Side-chain replacements in a minibinder for a YbjQ family protein

The target is a YbjQ family protein from Streptomyces, or possibly one domain of it.

Target sequence: MAIDLPYPVNVVTVDIPRREDPVAHSWTVWGDPVRGADAALSSLSVRAAGLGAQEVIGVRLLVLPMALMAYGTAIRYA

Starting minibinder sequence: SYAEVIAIIISAIKNVKEALKDGSMSKKELLKQVKIIINLAKTILKMVEEDFKKEPTEELKKNIKIIKKLLKFLKKLQKEIQ

This is the structural model for those sequences.
Amino acid sequence: MAIDLPYPVNVVTVDIPRREDPVAHSWTVWGDPVRGADAALSSLSVRAAGLGAQEVIGVRLLVLPMALMAYGTAIRYA
Amino acid sequence: SYAEVIAIIISAIKNVKEALKDGSMSKKELLKQVKIIINLAKTILKMVEEDFKKEPTEELKKNIKIIKKLLKFLKKLQKEIQ
């Protein structure tokens, strides 16, 4: 049963920051290993937002036994 | 694969060490990052250990050893930042 999942910050697969502002901080961020791609991406978005990111770029899904983990580069603009 | 997750953990540790050296992040922010890395390493260790119980392989045994070494290093790094 699908349930609307929170995405407090944008997560995108492209490796380029989406805003023209200077990047103040960038760091690697990941969600929890979970079942389902949507759940993995939501976990990443929620985690990144909690750490003060304004977006996550370069997002990839990593396949683990019985789980997926989303990861990418969190961006905070100046 | 577990190799990819281990690489992510190592990369994250490297970023914390670099940020600690150049002072680009506060100690509070660095400790948040270390705690998150520790939680990931613990989660992955549990998964690798469960897989090892089902099908013991040398690769899984190696992954367990590496993750345990990374956890020891992470706890030492955590104390260094505090």

All structures and binding outcomes here are computed predictions, and none has been tested by experiment.

In the presence of Ala12Lys, predicted binding to the target appears diminished. Ala12, in the binder's first helix, rests against the target's Trp30. With lysine there, the complex cannot be placed reliably, so its new contacts are unknown. A long, charged side chain probably fits poorly where a methyl group meets the indole ring. The starting design remains the parent.

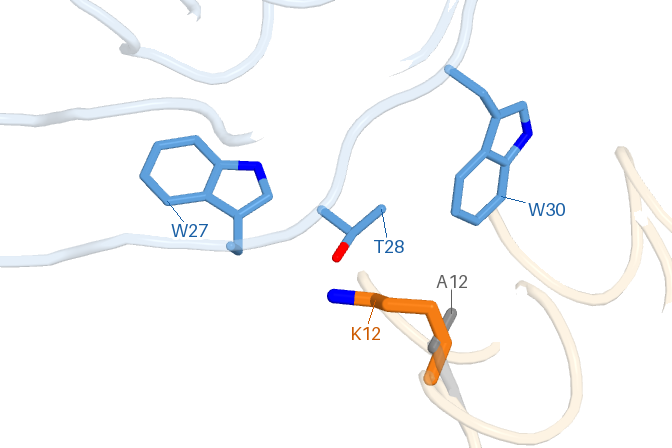
Ala12Lys beside target Trp27, Thr28 and Trp30, with the old side chain gray, the new one orange and target residues blue. Only one of the repeated predictions is pictured each time, with dashes for its possible hydrogen bonds; only those that persist from model to model count as bonds in the text.

Following Ile8Val, the binder is predicted to bind more weakly. Ile8, a turn earlier in the same helix, lies against target Trp30 and Tyr71. The valine design has no dependable binding arrangement. Valine is one carbon smaller and may fall short of filling the space by these rings, so Ile8 stays.

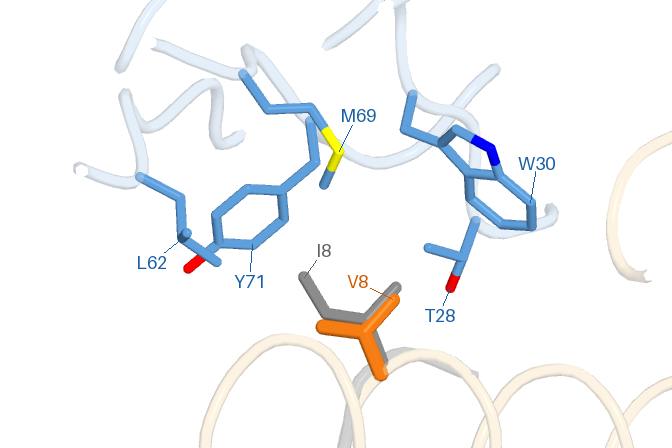
Ile8Val laid onto the parent's pose, with target Thr28, Trp30, Leu62, Met69 and Tyr71.

Judged against the parent, the Val5Met variant's modelled hold on the target is looser. Val5 in the first helix touches target Leu62, while the methionine design yields no trustworthy placement. Both residues are hydrophobic, which suggests that the trouble is methionine's length or flexibility. Valine is kept.

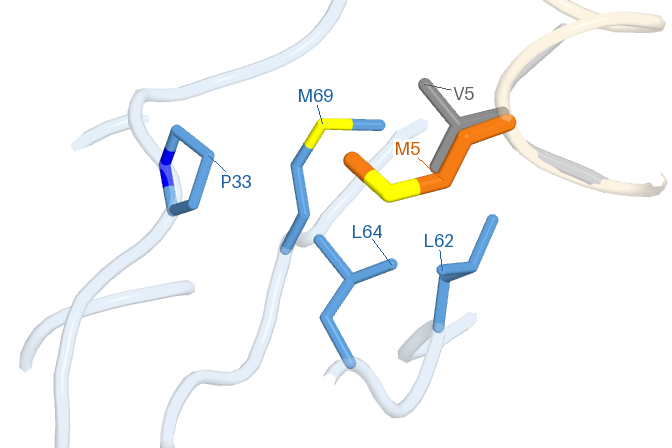
Val5Met laid onto the parent's pose, with target Pro33, Leu62, Leu64 and Met69.

The Gln33His form of the binder is predicted to grip the target much more tightly. Gln33, in the second helix, only grazes target Trp27 and Leu51, whereas histidine settles against them. Its flat, rigid ring plausibly suits this nonpolar patch better than a flexible amide does. Elsewhere, binder Ser11 gains a hydrogen bond to target Thr28, and binder Asn15 and Ile44 come to rest on target Trp27 and Leu64, respectively. This design becomes the parent.

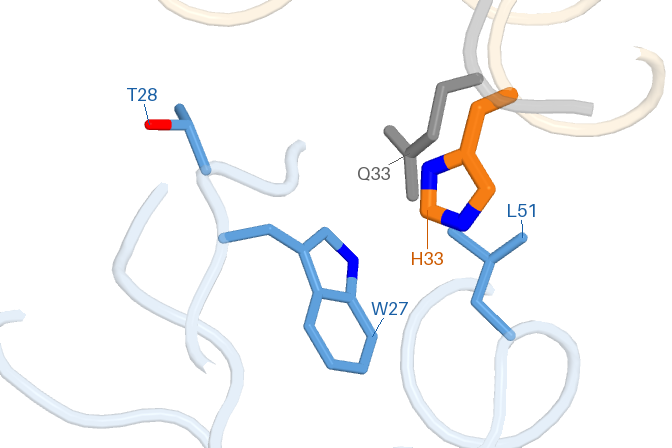
Gln33His with target Trp27, Thr28 and Leu51.

Asn15Glu probably makes a better binder, as modelled. Asn15 in the first helix touches target Trp27 and hydrogen-bonds to the backbone of target Thr28. Glutamate keeps these interactions and also lies against Thr28 and bonds to its side chain. The extra methylene seems to let it combine packing with polar contact. Binder Glu4 gains a hydrogen bond to target Tyr71, while binder Ser11 loses its bond to Thr28 and binder Val5 eases off target Leu62. Glu15 joins His33 in the parent.

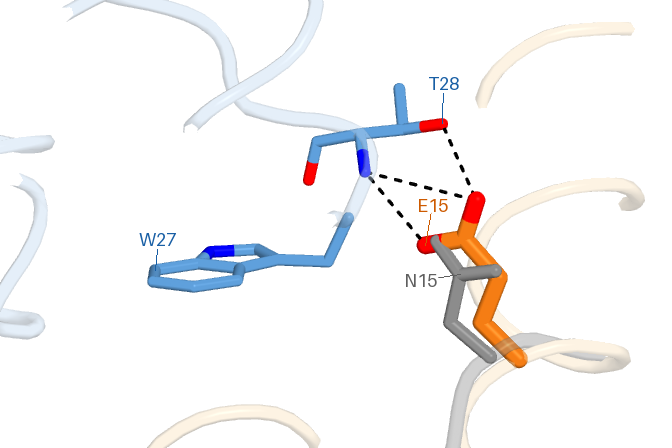
Asn15Glu with target Trp27 and Thr28.

With Ser1Ile, Glu15Gln and Met47Val together, predicted binding appears greatly diminished. At the binder's N-terminus, isoleucine loses serine's light contact with target Leu62, Val63 and Leu64. Gln15 keeps the hydrogen bonds to target Thr28 and the contact with Trp27, but no longer packs against Thr28. In the second helix, Val47 meets target Pro65 instead of Pro33 and Leu64, which methionine covered. Binder Val5 returns to target Leu62. No single replacement can be blamed, and none is kept.

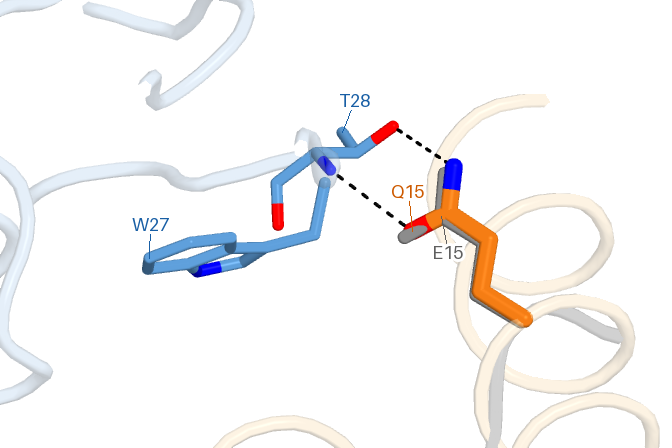
Glu15Gln with target Trp27 and Thr28.

Following Ile36Ala, the binder is expected to bind about as strongly as before. Ile36 in the second helix contacts target Trp30, Arg47 and Leu51, while alanine merely brushes Trp30. The bond from binder Glu4 to target Tyr71 goes, as does the contact of binder Lys32 with target Leu51. However, binder Val5 settles against target Leu62 and Leu64, and binder Glu29 forms a salt bridge with target Arg76. These gains may offset the losses. The parent is unchanged.

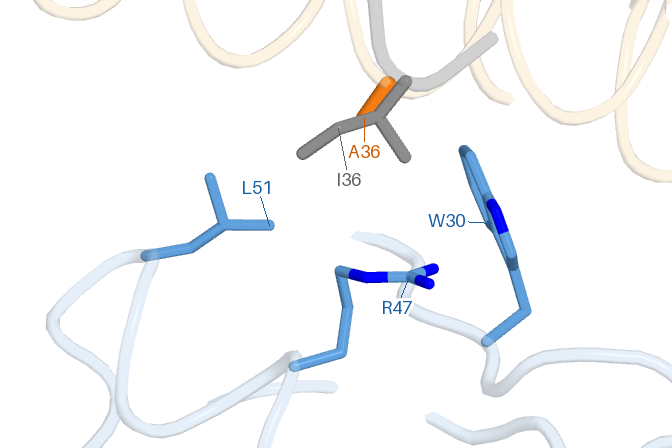
Ile36Ala with target Trp30, Arg47 and Leu51.

Against the parent, the variant with Val5Phe, Glu15Arg and Met47Arg has a far looser predicted hold. In the parent, Val5 sits just within reach of target Leu62, Leu64 and Met69, Glu15 bonds to target Thr28, and Met47 covers target Pro33 and Leu64. The variant cannot be positioned with confidence. Added bulk, reversed charge or a charge on a nonpolar patch could each be responsible, and all three replacements are dropped.

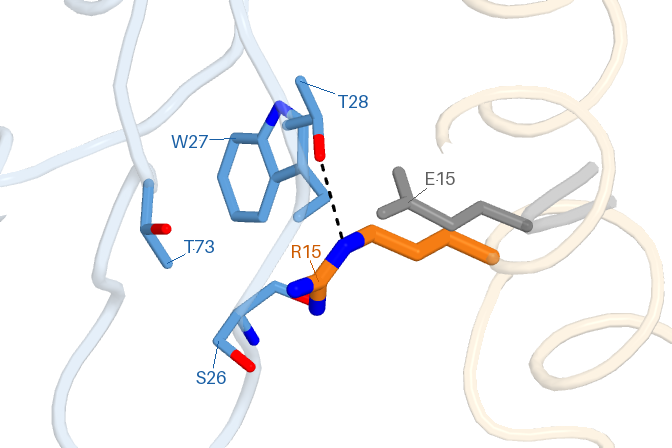
Glu15Arg with target Ser26, Trp27, Thr28 and Thr73.

The form carrying Glu4Ser, Lys32Glu and Ile44Val grips the modelled target about as tightly as the parent. Ser4 in the first helix still touches target Leu62 but lacks the hydrogen bond to Tyr71. In the second helix, Glu32 meets target Leu51 as lysine did, despite the opposite charge, and Val44 loses isoleucine's contact with target Leu64. Binder Val5 moves against target Leu62 and Leu64, perhaps compensating. The parent stands.

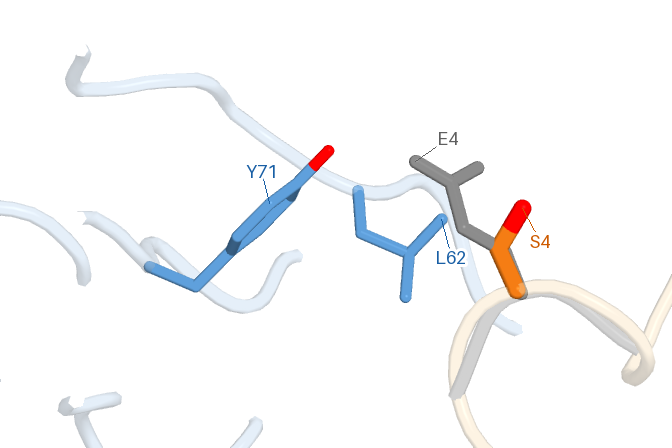
Glu4Ser with target Leu62 and Tyr71.

Glu15Gln, His33Leu and Leu40Phe together probably make a much worse binder, by prediction. The parent's Glu15 and His33 share target Trp27, and its Leu40, in the second helix, lies against target Trp30 and Met69. No reliable complex emerges for the variant. Losing the histidine ring or crowding Trp30 with phenylalanine are both plausible causes, but their effects cannot be separated from each other or from Gln15. Nothing is carried forward.

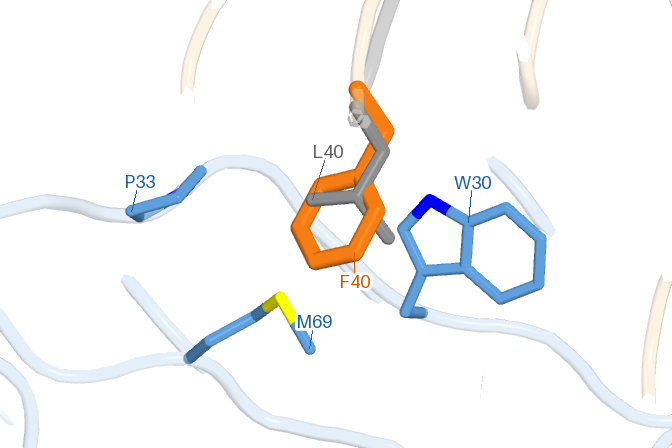
Leu40Phe laid onto the parent's pose, with target Trp30, Pro33 and Met69.

In the presence of Ile44Tyr, computed binding appears sharply diminished. Isoleucine touches target Leu64, while tyrosine finds no lasting partner. Binder Tyr2, Glu4 and Lys32 also lose their interactions with target Leu64, Tyr71 and Leu51, respectively, although the salt bridge from binder Glu29 to target Arg76 appears. The Val44 design lost the Leu64 contact without a net cost, so the likelier problem is that the large ring disturbs how the binder sits. Ile44 stays.

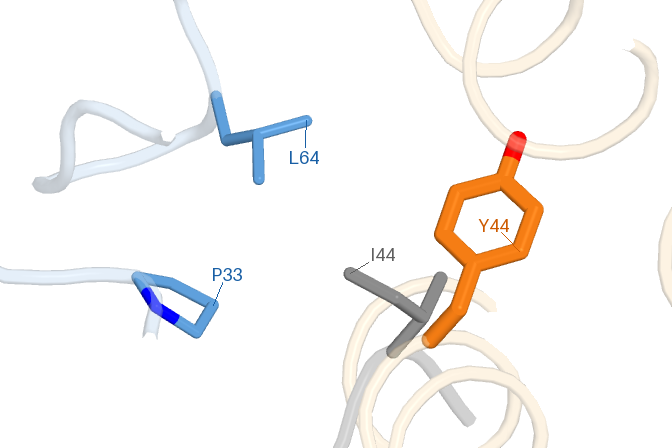
Ile44Tyr with target Pro33 and Leu64.

After Met25Leu, the binder is predicted to bind about as strongly as before. This position is in the loop between the binder's first two helices, where neither side chain keeps contact with the target. Binder Val5 regains target Leu62, to no evident benefit, and methionine is retained.

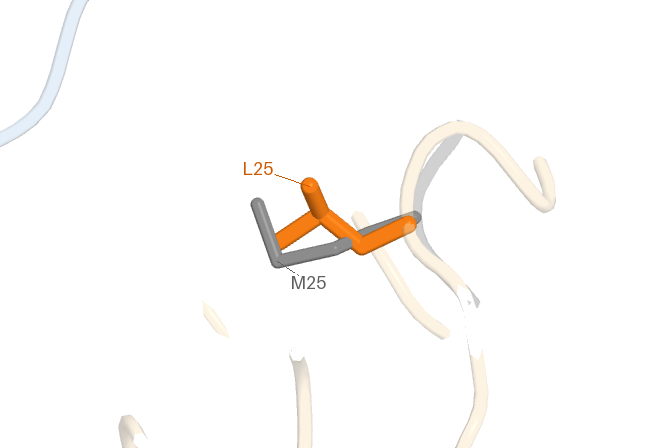
Met25Leu, with no target residue close enough to be drawn.

Compared with the parent, the variant with Glu15Gln, Ile36Ala and Asp51Ser has a modelled hold that is neither firmer nor looser. Gln15 still touches target Trp27 and hydrogen-bonds to Thr28, though without packing against it. Ala36 only skims target Trp30, and Ser51 in the second helix stays marginal to target Pro65, like aspartate. Binder Val5 gains target Leu64, while binder Glu4, Lys32 and Leu40 lose target Tyr71, Leu51 and Met69, respectively. Glutamine thus seems tolerable at position 15, which casts suspicion on its companions in the earlier combinations. The parent is kept.

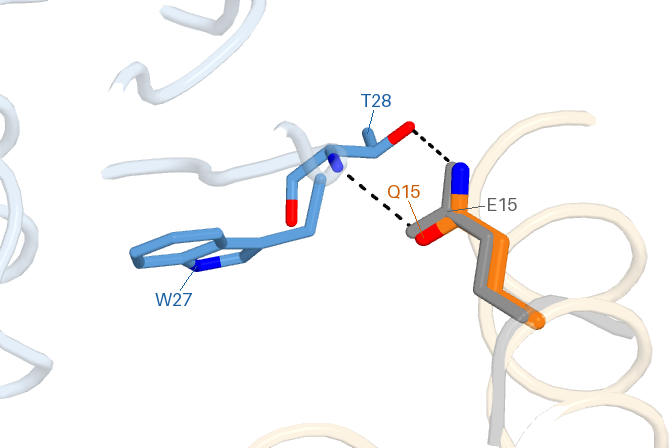
Glu15Gln with target Trp27 and Thr28.

The form with Ser1Asp, Glu4Asn and Leu40Met is predicted to grip much less tightly. Asp1 retains only a faint contact with target Leu64, and Asn4 touches target Leu62 without bonding to Tyr71. Met40 keeps leucine's contacts with target Trp30 and Met69 and extends to Pro33. Binder Lys32 leaves target Leu51. The contacts do not readily explain so large a drop, since the Tyr71 bond also vanishes in neutral designs. All three replacements are set aside.

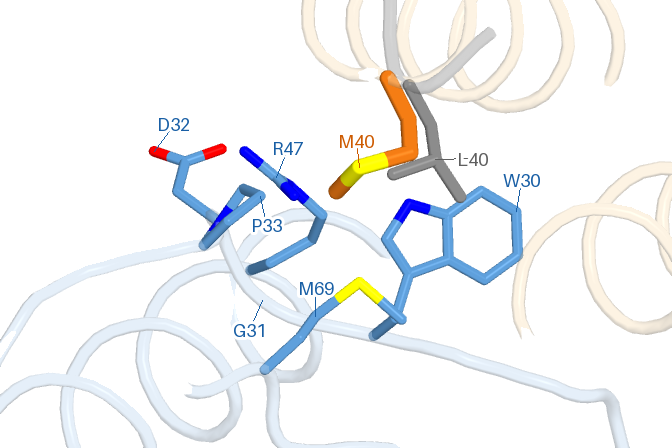
Leu40Met with target Trp30, Gly31, Asp32, Pro33, Arg47 and Met69.

Glu58Lys is probably a neutral change for predicted binding. The position is in the binder's third helix, and neither residue engages the target, so the reversed charge presumably has little to act on. The parent keeps glutamate.

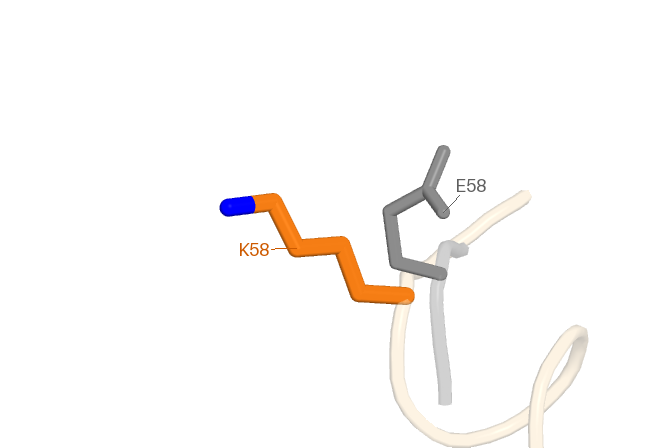
Glu58Lys, with no target residue close enough to be drawn.

With Glu15Asp, predicted binding appears greatly diminished. Aspartate has the same charge and still hydrogen-bonds to the backbone and side chain of target Thr28, but it no longer packs against Trp27 or Thr28. Binder Glu4 loses its bond to target Tyr71, and binder Val5 regains target Leu62. Charge and hydrogen bonds are apparently not enough at position 15, where asparagine, glutamine and glutamate all manage to touch Trp27 as well. Glu15 stays.

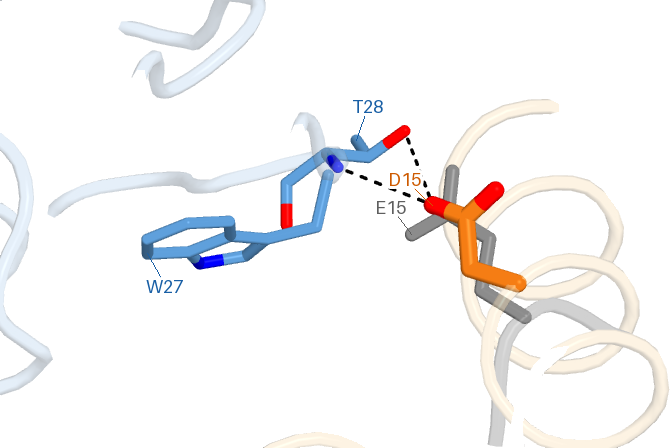
Glu15Asp with target Trp27 and Thr28.

Following Ser24Ile, Ile36Leu and Asp51Ser, the binder is predicted to bind more strongly. Ile24, in the binder's loop, only grazes target His25, as serine did. Leu36 keeps the contacts with target Arg47 and Leu51 but gives up Trp30, and Ser51 remains at the fringe of target Pro65. No new contact accounts for the gain, and no one replacement can take the credit. All three enter the parent.

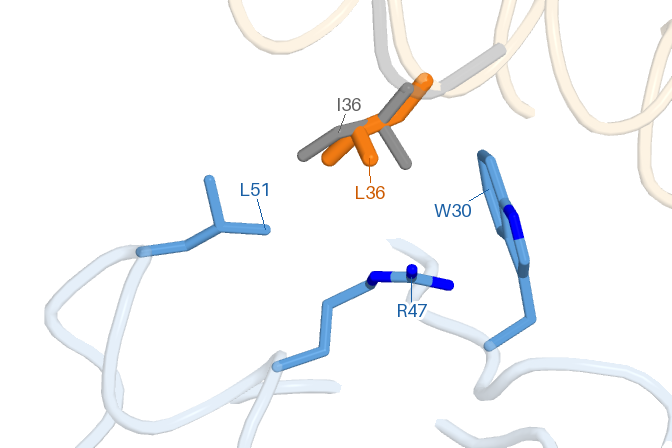
Ile36Leu with target Trp30, Arg47 and Leu51.

Judged against this new parent, the Ile24Gln variant's computed hold is neither firmer nor looser. Glutamine makes the same glancing contact with target His25. A polar residue serves about as well, which suggests that the preceding gain does not depend on a hydrophobic side chain here. Ile24 is retained.

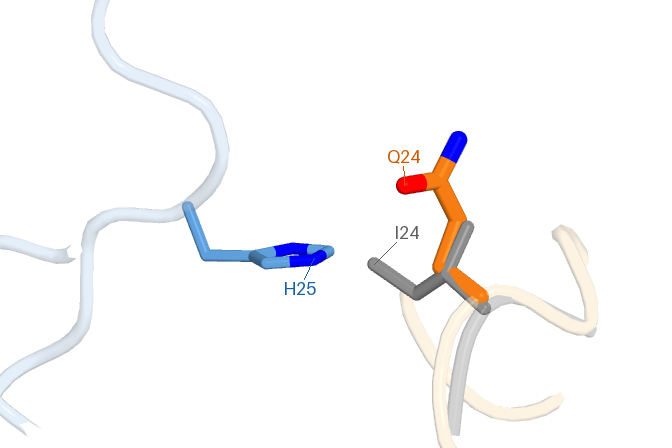
Ile24Gln with target His25.

The Leu20Tyr form is expected to grip the target about as tightly as the parent. Neither residue at this first-helix position has a steady target contact. Binder Ile8 loses its contact with target Trp30, but with no clear effect overall. The replacement is not adopted.

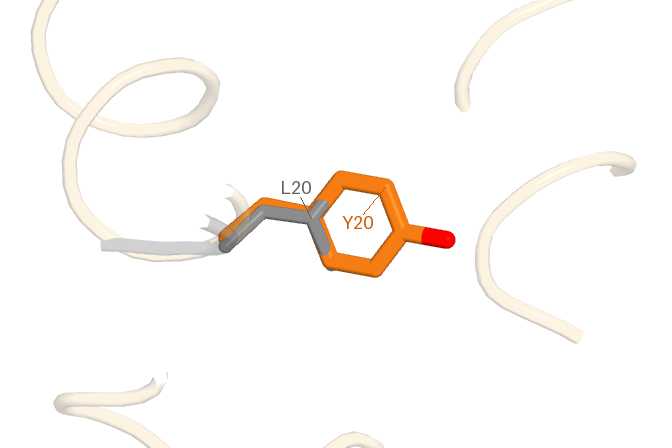
Leu20Tyr, with no target residue close enough to be drawn.

The best design overall carries Asn15Glu, Ser24Ile, Gln33His, Ile36Leu and Asp51Ser. It has a confidently modelled interface and is predicted to bind far better than the starting design.

Final sequence: SYAEVIAIIISAIKEVKEALKDGIMSKKELLKHVKLIINLAKTILKMVEESFKKEPTEELKKNIKIIKKLLKFLKKLQKEIQ

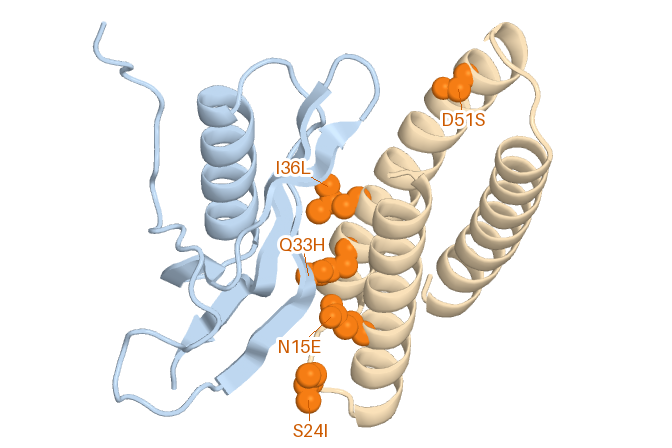
The final complex, with the target pale blue, the binder pale orange and the side chains that differ from the start as orange spheres.

For this target, the predictions favor two helices that lay closely fitted nonpolar side chains over its exposed strands. Binder Ile8, Ala12, Ile37 and Leu40 surround target Trp30, with Ile8 also reaching Tyr71 and Leu40 reaching Met69. Binder Tyr2, Ile44 and Met47 cover target Leu64, and the backbone of binder Ser1 hydrogen-bonds to that of target Val63. Size appears to matter as much as hydrophobicity: the predictions favor a small residue at binder position 12, isoleucine over valine at 8, and compact aliphatic residues at 5 and 44.

Around target Trp27, the clearest predicted gains come from histidine at binder position 33, whose ring also meets target Leu51, and glutamate at 15, which packs while hydrogen-bonding to target Thr28. Binder position 36 is more forgiving, with leucine against target Arg47 and Leu51 in the final design, and the replacements tried singly at 20, 24, 25 and 58 make little difference.

The predictions argue against lysine at binder position 12, methionine at 5, tyrosine at 44 and aspartate at 15. Replacements at 1, 40 and 47 appear only within combinations predicted to bind much more weakly, so they call for caution, though their individual effects are unknown.